A lone phenylalanine stands among the leucines, small polar residues and scattered charges of a mostly helical patch on a PEP-utilising enzyme mobile domain-containing protein from Bacteroidales. That protein is the target, and the binder is a nanobody. All structures and outcomes here come from computation, not from measurement.

Target sequence: MTVRGTGVRGFAKGRAFVVRDCGQRNPFEDIPPGSILVAERLSLSDSTLIDFRNIVGLVVCEEDADGQVCVLAKGIGVPAIVGISDCLKEIVTGDRLLIWNLDVLVNPDLDTTIAYEKARSESDTQLSLNLPHSTYY

Starting nanobody: QLQLVESGGGLVQAGGSLRLSCTASGRAFFLGWFRQGPGKEREFVALIRVSDGTTYYADSVKGRFTISRDNAKNTLYLQMNSLKSEDTAVYYCAAFRAGTPSESAGWYWGKGTRVTVSS

A model of the two together, with the target as the first chain:
Amino acid sequence: MTVRGTGVRGFAKGRAFVVRDCGQRNPFEDIPPGSILVAERLSLSDSTLIDFRNIVGLVVCEEDADGQVCVLAKGIGVPAIVGISDCLKEIVTGDRLLIWNLDVLVNPDLDTTIAYEKARSESDTQLSLNLPHSTYY
Amino acid sequence: QLQLVESGGGLVQAGGSLRLSCTASGRAFFLGWFRQGPGKEREFVALIRVSDGTTYYADSVKGRFTISRDNAKNTLYLQMNSLKSEDTAVYYCAAFRAGTPSESAGWYWGKGTRVTVSS
């Protein structure tokens, strides 16, 4: 299944870690390495609770009205997709996700995964040829 | 070693203005301000991307607060105009450092400076 939003384009592959507003004090605790964080909403304030070593991508249901999710994603260096209405109805923790630019592929088949890896490899080659000297400090 | 030292907090009447300063030594991807009001969680106020000066503001402060940076002095400013009682908080200078192979991306904080807005 494929859903599309807006946000910060890029490539990520990982397992969904879904965060719900269920009265937990720190819902971001114990995120497994290589996770794609999936949340209904996410703010820069929320980001103070996240260990970003484990995050390879962001998926946020609500629109990013004041740009906070996209700012965060650029700071981490990961893709982020926002504005996917009711995204928590379609994605559960443990689902295999592919972020392919502005598309989120949920539990993709083998052929789709192979096509994704080819597209990602071609994109990485293009980025390495075109990247300026980094000043992200 | 990243060091963040705030100054400029104080007591001001509603409708007034105040300018906060932060001396930020060390490298950061973002520099900015968060605040924590009485009985509230810490919240985002304003952010500047160091590489190109792009600014971001929380909706609650847009049009009233201005973030700026003096690159020569490594000093971050927050100009706060048209202050309201809701702006009463401890204001924290913050830096976001990009990750390295040996260190994750993350936020770094100053000790904070108190701003009280009286009616």
């Amino acid at each position: 299944m494929t859903v599309r939003g807006t946000g910060v384009r890029g490539f990520a592959k990982g397992r969904a870690f879904v965060v719900r507003d269920c009265g937990q004090r720190n819902p971001f605790e114990d995120i497994p390495p290589g996770s794609i964080l999936v949340a209904e909403r996410l703010s820069l304030s929320d980001s103070t609770l996240i260990d970003f070593r484990n995050i390879v991508g962001l998926v946020v249901c609500e629109e990013d009205a004041d740009g906070q999710v996209c700012v965060l994603a650029k700071g981490i260096g990961v893709p982020a997709i926002v504005g996917i209405s009711d995204c928590l109805k379609e994605i559960v923790t443990g689902d295999r996700l592919l972020i392919w630019n502005l598309d989120v592929l949920v539990n993709p088949d083998l052929d789709t995964t192979i096509a994704y890896e080819k597209a990602r490899s071609e994109s990485d080659t293009q980025l390495s040829l075109n990247l300026p000297h980094s000043t992200y400090y | 070693q990243l060091q963040l030292v705030e100054s400029g907090g104080g007591l001001v009447q509603a409708g007034g203005s105040l300018r906060l300063s932060c001396t930020a030594s060390g490298r950061a991807f973002f520099l900015g301000w968060f605040r924590q009001g009485p009985g509230k969680e810490r919240e985002f106020v304003a952010l500047i991307r160091v590489s190109d000066g792009t600014t971001y503001y929380a909706d609650s402060v847009k049009g009233r607060f201005t973030i700026s940076r003096d690159n020569a002095k490594n000093t971050l400013y927050l100009q706060m105009n048209s202050l309201k009682s809701e702006d009463t908080a401890v204001y924290y200078c913050a830096a976001f450092r990009a990750g390295t192979p040996s260190e994750s991306a993350g936020w770094y904080w100053g000790k904070g400076t108190r701003v009280t807005v009286s009616s």

Residues are numbered sequentially along each chain, without an antibody numbering scheme. Every edit is made in the binder and compared with the running best, which at first is the starting nanobody.

## Trial 1: p.Phe29Trp

Following p.Phe29Trp, predicted binding to the target is reduced. Phe29, in the binder's first hypervariable loop (CDR1), rests against target Lys74 and Gly75. With tryptophan there, the complex cannot be modelled reliably. Glycine leaves room for a ring to lie close to a helix, but the larger double ring may fit that space poorly. Phe29 stays.

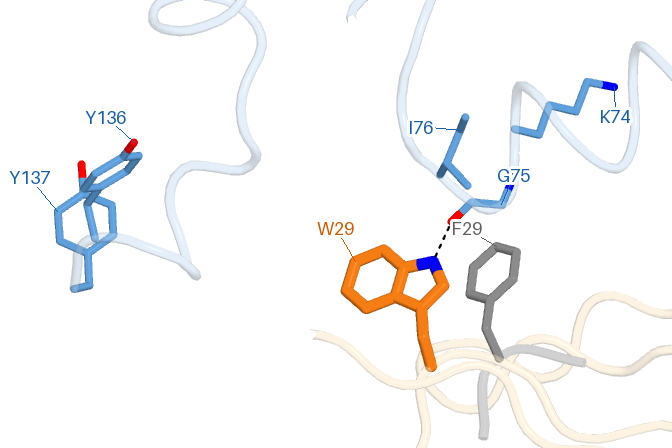
The p.Phe29Trp edit, with the old side chain in gray, the new one in orange, and target Lys74, Gly75, Ile76, Tyr136 and Tyr137 in blue. These views use one predicted model apiece and draw its polar contacts as dashes; the text goes by what most predictions agree on, which may be fewer bonds.

## Trial 2: p.Ser51His

Variant p.Ser51His is predicted to behave much like the running best. Ser51, in the binder's CDR2, has no consistent contact with the target, and histidine only grazes target Tyr136. The position seems too peripheral for the extra bulk to matter, and the edit is not carried forward.

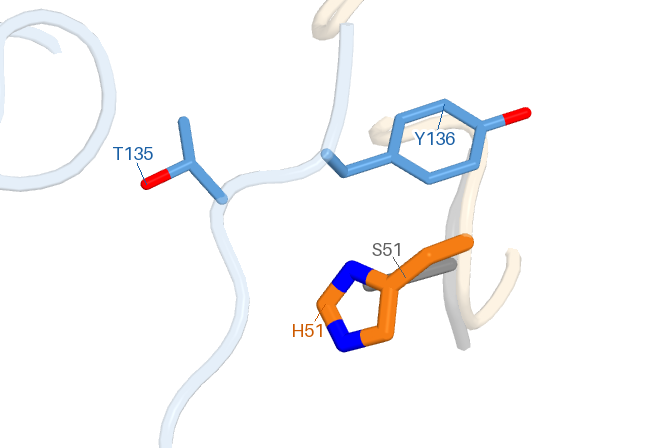
The p.Ser51His edit beside target Thr135 and Tyr136.

## Trial 3: p.Trp107Gln

For p.Trp107Gln, the computed consequence for complex formation is a large loss. Trp107, in the binder's CDR3, hydrogen-bonds to target Ser47 and lies against Thr48, whereas the glutamine variant has no dependable placement. Glutamine can also form hydrogen bonds, so that ability is probably insufficient without a broad ring surface. Trp107 stays.

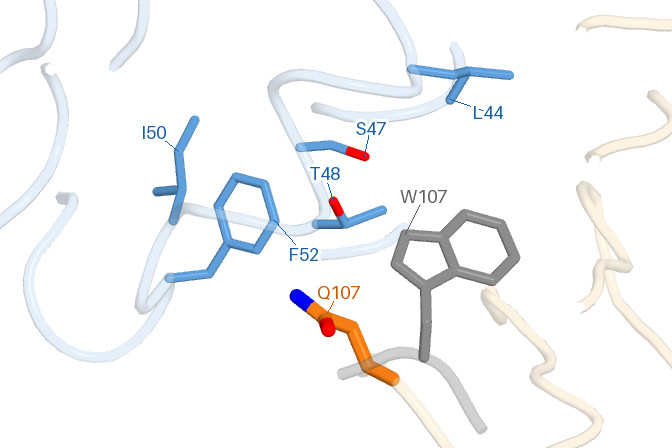
The p.Trp107Gln edit with target Leu44, Ser47, Thr48, Ile50 and Phe52.

## Trial 4: p.Phe96Val

The p.Phe96Val variant looks like a worse binder than the running best in the prediction. Phe96, early in the binder's CDR3, nestles against target Phe52, Gly75 and Ile76. Valine leaves the binding arrangement uncertain. It is hydrophobic too, but probably too short to span this nonpolar surface, and the edit is dropped.

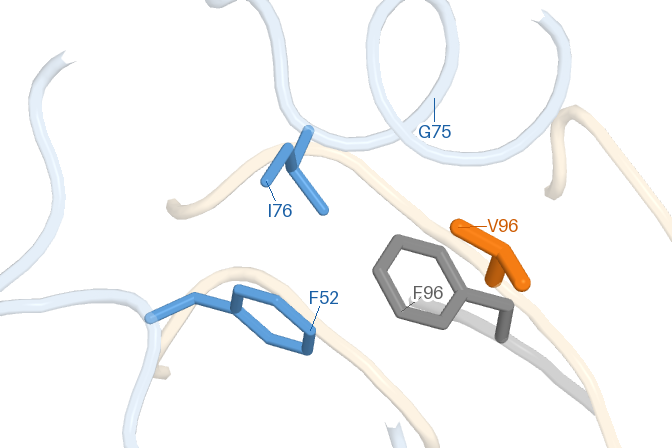
The p.Phe96Val edit facing target Phe52, Gly75 and Ile76.

## Trial 5: p.Trp107Ala

With p.Trp107Ala introduced, the binder's predicted affinity falls sharply. A methyl group can neither hydrogen-bond to target Ser47 nor cover Thr48 as tryptophan does, and no convincing complex emerges. Removing the ring probably leaves a gap in the interface. The running best is unchanged.

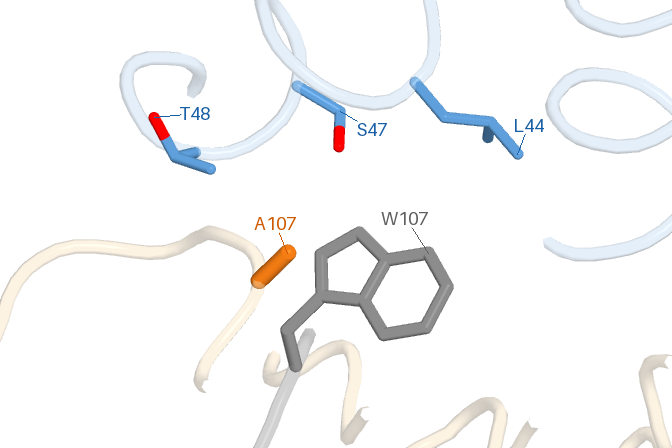
The p.Trp107Ala edit near target Leu44, Ser47 and Thr48.

## Trial 6: p.Ser104Pro

Following p.Ser104Pro, predicted binding is greatly enhanced. Both serine and proline at this CDR3 position lean on target Arg53, but the binder shifts as a whole. Its Phe29 gains target Val71, and its Phe30 gains target Leu44 and Leu72. Meanwhile, binder Phe44 gives up target Leu44 and Gln68, along with a backbone hydrogen bond to Ser45.

Proline restricts the backbone and offers a nonpolar ring to the arginine's long side chain, so it may steady the loop in a useful shape. This variant becomes the running best.

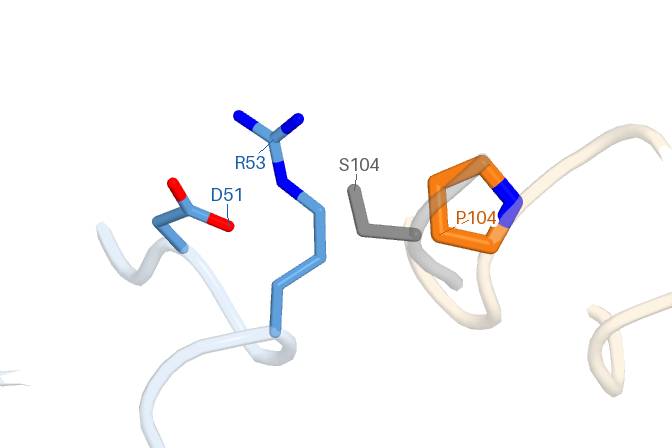
The p.Ser104Pro edit beside target Asp51 and Arg53.

## Trial 7: p.Trp107Tyr

Variant p.Trp107Tyr is predicted to be a severely compromised binder. Tyrosine keeps the hydrogen bond to target Ser47 and sits against both Ser47 and Thr48. Elsewhere, binder Tyr56 gains a hydrogen bond to the backbone of target Asp66, while binder Phe30 loses target Leu72 and binder Glu41 loses target Arg25. These modest exchanges do not explain so large a drop. The edit is set aside.

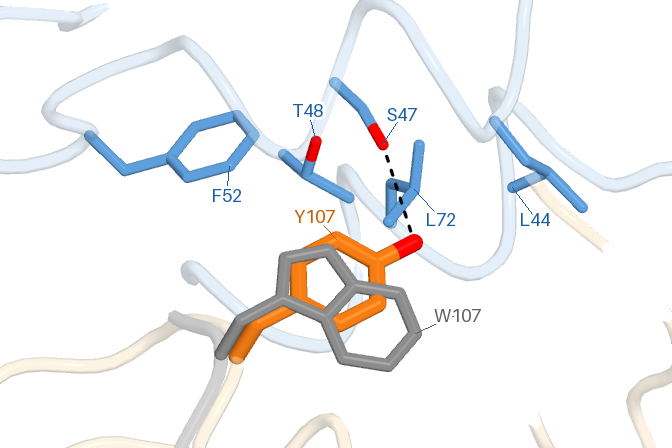
The p.Trp107Tyr edit with target Leu44, Ser47, Thr48, Phe52 and Leu72.

## Trial 8: p.Ala98Gly

The p.Ala98Gly edit makes essentially no difference to computed complex formation. Ala98, in the binder's CDR3, only brushes target Gly75, and glycine does the same. The methyl group appears to contribute little, but removing it brings no advantage, so alanine stays.

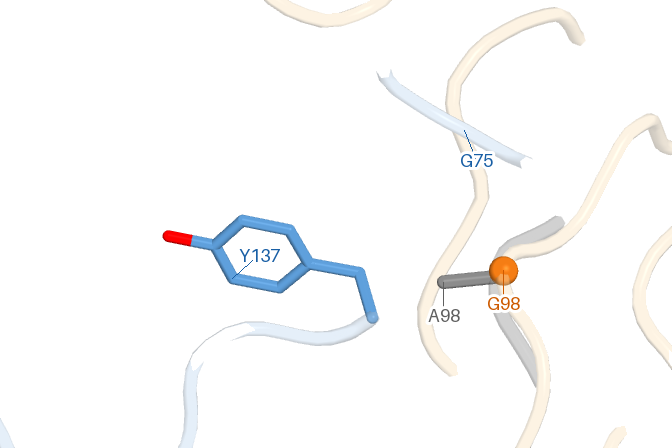
The p.Ala98Gly edit near target Gly75 and Tyr137.

## Trial 9: p.Ala98Leu

The p.Ala98Leu variant, as modelled, looks like a far worse binder than the running best. Alanine's light touch on target Gly75 gives way to a complex with no well-defined arrangement. Since glycine is tolerated and leucine is not, space is the likely constraint: a residue that makes little contact need not have room to grow. The edit is discarded.

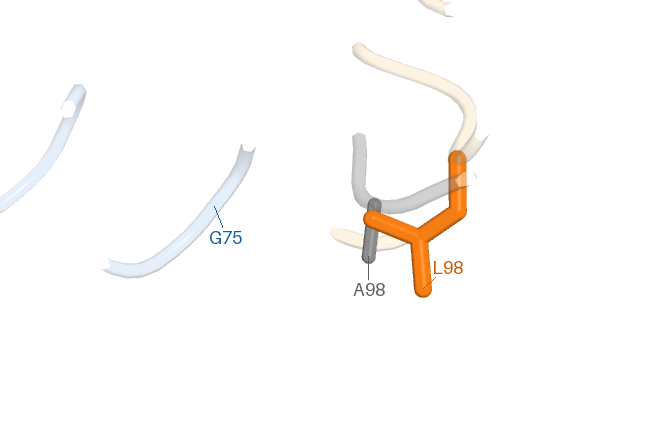
The p.Ala98Leu edit beside target Gly75.

## Trial 10: p.Trp107Leu

With p.Trp107Leu introduced, expected affinity falls steeply. Leucine preserves some of tryptophan's hydrophobicity, but its side chain cannot hydrogen-bond to target Ser47 or present a flat face to Thr48. The binder cannot be placed with confidence, which suggests that nonpolar bulk alone is not enough here. Trp107 stays.

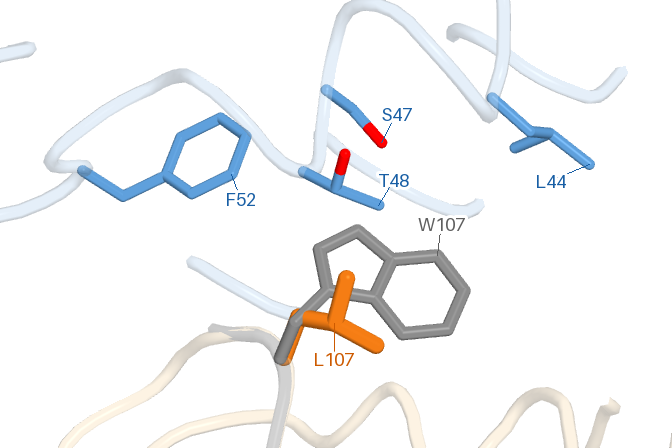
The p.Trp107Leu variant laid onto the earlier design's pose, with target Leu44, Ser47, Thr48 and Phe52.

## Trial 11: p.Phe29Tyr

Following p.Phe29Tyr, predicted binding is essentially unaltered. In the running best, binder Phe29 touches target Val71 and Gly75. Tyrosine keeps both and adds Lys74, while binder Glu41 loses its contact with target Arg25. The shared six-membered ring seems to do the work, with the hydroxyl merely tolerated. Phenylalanine is retained.

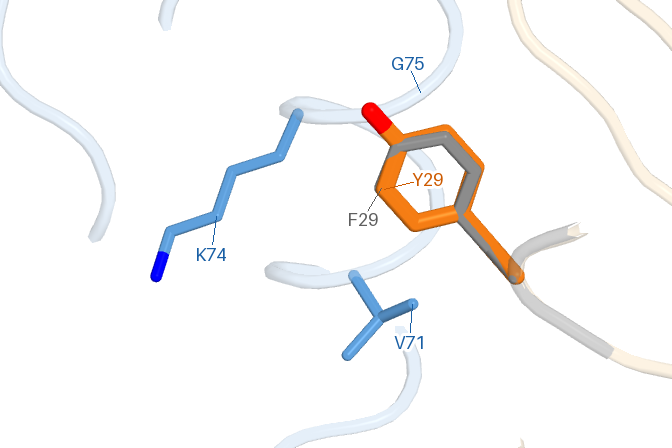
The p.Phe29Tyr edit with target Val71, Lys74 and Gly75.

## Trial 12: p.Trp107Asn

Variant p.Trp107Asn behaves as a badly compromised binder in the prediction. Where tryptophan engages target Ser47 and Thr48, asparagine yields no trustworthy structure. Like glutamine, it offers a polar amide without an aromatic surface, and its shorter reach is unlikely to help. The edit is not kept.

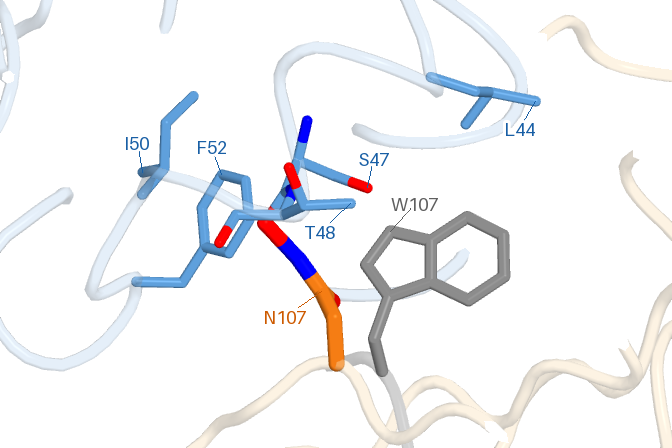
The p.Trp107Asn edit among target Leu44, Ser47, Thr48, Ile50 and Phe52.

## Trial 13: p.Trp107Pro

For p.Trp107Pro, the predicted effect on complex formation is a heavy loss. Proline lacks both the hydrogen-bond donor that tryptophan offers target Ser47 and the broad face it lays on Thr48, and no reliable pose is found. It may also bend this part of CDR3 unfavorably. The running best stands.

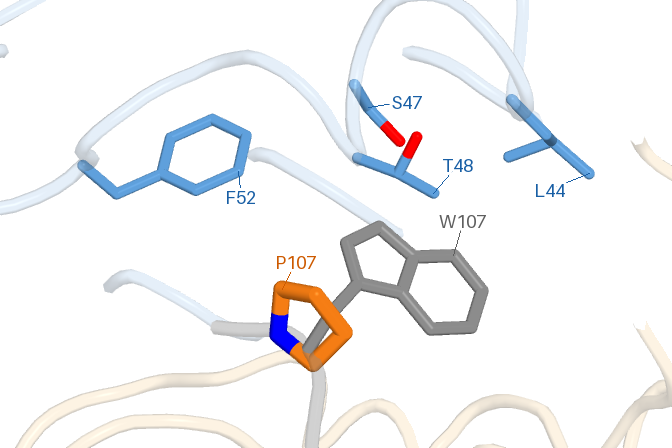
The p.Trp107Pro variant laid onto the earlier design's pose, with target Leu44, Ser47, Thr48 and Phe52.

## Trial 14: p.Phe29Ser

The p.Phe29Ser variant looks like a weaker binder than the running best when modelled. Phenylalanine covers target Val71 and Gly75, whereas serine scarcely reaches Gly75, and the binder shifts. Its Phe34 and Phe44 pick up target Leu44, and Phe44 regains the backbone hydrogen bond to target Ser45. However, binder Phe30 loses target Leu44 and Leu72, and binder Glu41 loses target Arg25. The new contacts apparently do not make up for the missing ring, so Phe29 stays.

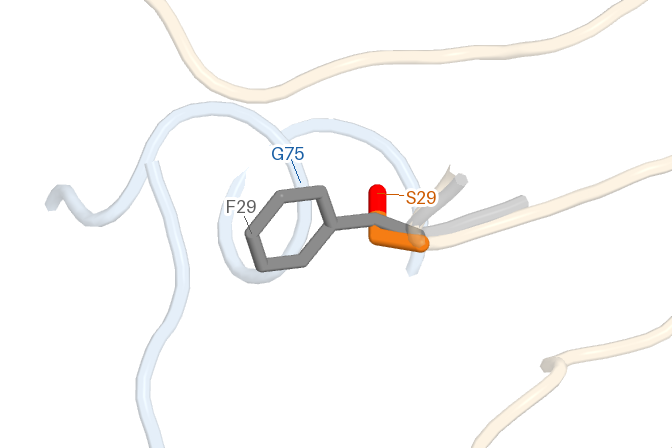
The p.Phe29Ser edit beside target Gly75, with the old binder laid onto the new pose.

## Trial 15: p.Trp107Arg

With p.Trp107Arg introduced, computed affinity drops a long way. Arginine is long and can donate hydrogen bonds, yet no credible arrangement replaces tryptophan's hold on target Ser47 and Thr48. A charged group is probably costly to bury near the target's nonpolar Leu44 and Phe52. The edit is dropped.

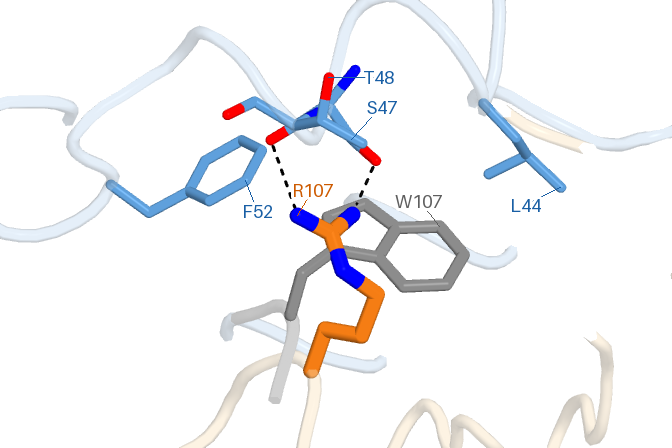
The p.Trp107Arg edit with target Leu44, Ser47, Thr48 and Phe52.

## Trial 16: p.Arg49Val

Following p.Arg49Val, predicted binding is enhanced. Arg49, in the binder's CDR2, hydrogen-bonds to the backbone of target Asp66, while valine just skims target Val71. The pose shifts: binder Phe30 trades target Leu44 and Leu72 for Gly75, and binder Phe29 leaves target Val71. Binder Phe44 recovers target Leu44 and its backbone hydrogen bond to Ser45.

In the starting design, Arg49 lies close to the like charge of target Lys74. A small, neutral residue may therefore suit this neighborhood better, even at the cost of the arginine's hydrogen bond. This variant becomes the running best.

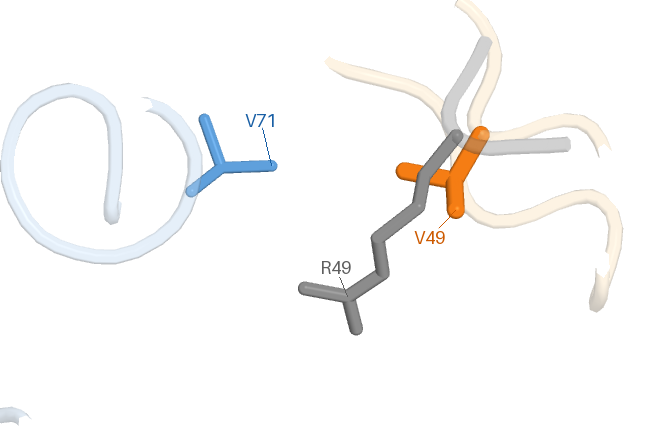
The p.Arg49Val edit beside target Val71, with the old binder laid onto the new pose.

## Trial 17: p.Trp107Tyr

Variant p.Trp107Tyr, now made with Val49 in place, is predicted to be an improved binder. Tyrosine preserves the hydrogen bond to target Ser47 and the contact with Thr48, and also presses against Ser47 and Phe52. Binder Phe29 gains target Lys74, and binder Leu47 gains target Leu44. Binder Phe30 leaves target Val71 and Gly75, and binder Phe44 no longer rests on target Ser45, though their hydrogen bond remains.

The same edit fares far worse in trial 7, and the two backgrounds differ only at binder position 49. The shift that accompanies Val49 plausibly lets tyrosine reach target Phe52. The edit is carried forward.

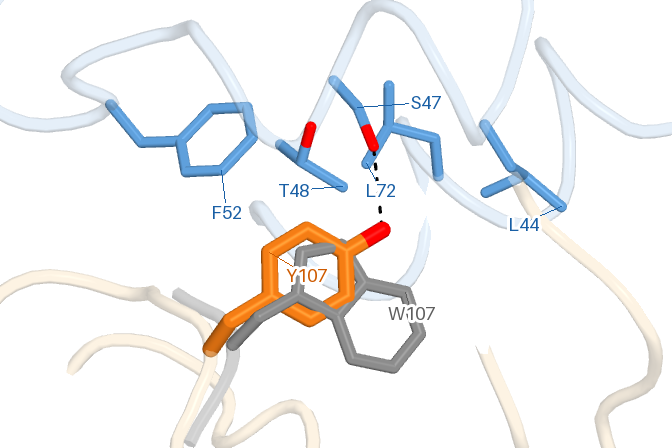
The p.Trp107Tyr edit in the Val49 binder, with target Leu44, Ser47, Thr48, Phe52 and Leu72.

## What this target wants

The best design overall is p.Arg49Val/p.Ser104Pro/p.Trp107Tyr. It is predicted to bind far better than the starting nanobody, with a confidently modelled interface.

Final sequence: QLQLVESGGGLVQAGGSLRLSCTASGRAFFLGWFRQGPGKEREFVALIVVSDGTTYYADSVKGRFTISRDNAKNTLYLQMNSLKSEDTAVYYCAAFRAGTPSEPAGYYWGKGTRVTVSS

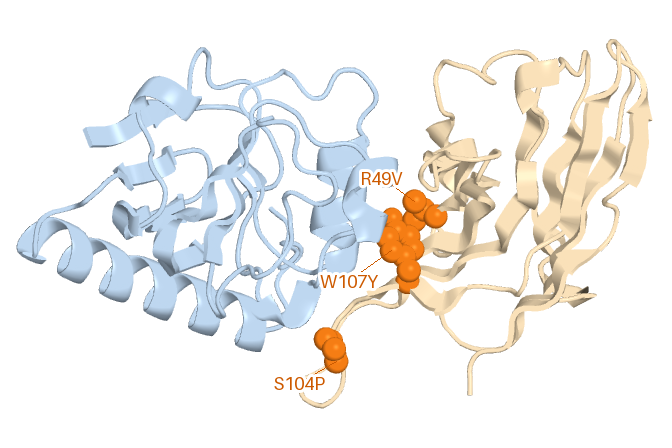
The whole final complex, with the target in pale blue, the binder in pale orange, and the side chains that differ from the start as orange spheres.

The predictions favor aromatic rings laid against the target's helices. Binder position 107 wants a ring that covers target Thr48 and can hydrogen-bond to Ser47: tryptophan alongside binder Arg49, or preferably tyrosine alongside Val49. Position 96 favors phenylalanine over valine for spanning target Phe52, Leu72, Gly75 and Ile76. Position 29 favors phenylalanine or tyrosine over the target's Gly75.

Around these rings, the predictions favor proline at binder position 104, against target Arg53, valine over arginine at 49, and alanine or glycine at 98. Other binder residues complete the modelled interface, although no trial tests them. Phe44 and Leu47 meet target Leu44, Tyr56 covers target Asp66, Gly67 and Val71, Phe34 and Trp109 touch target Thr48, and Ala105 touches target Ile76.

The predictions argue against a nonaromatic residue at binder position 107, a short one at 96, a bulky one at 98, and either tryptophan or serine at 29. They also favor judging each side chain in its current setting, because a shift in pose can change which ring suits the target.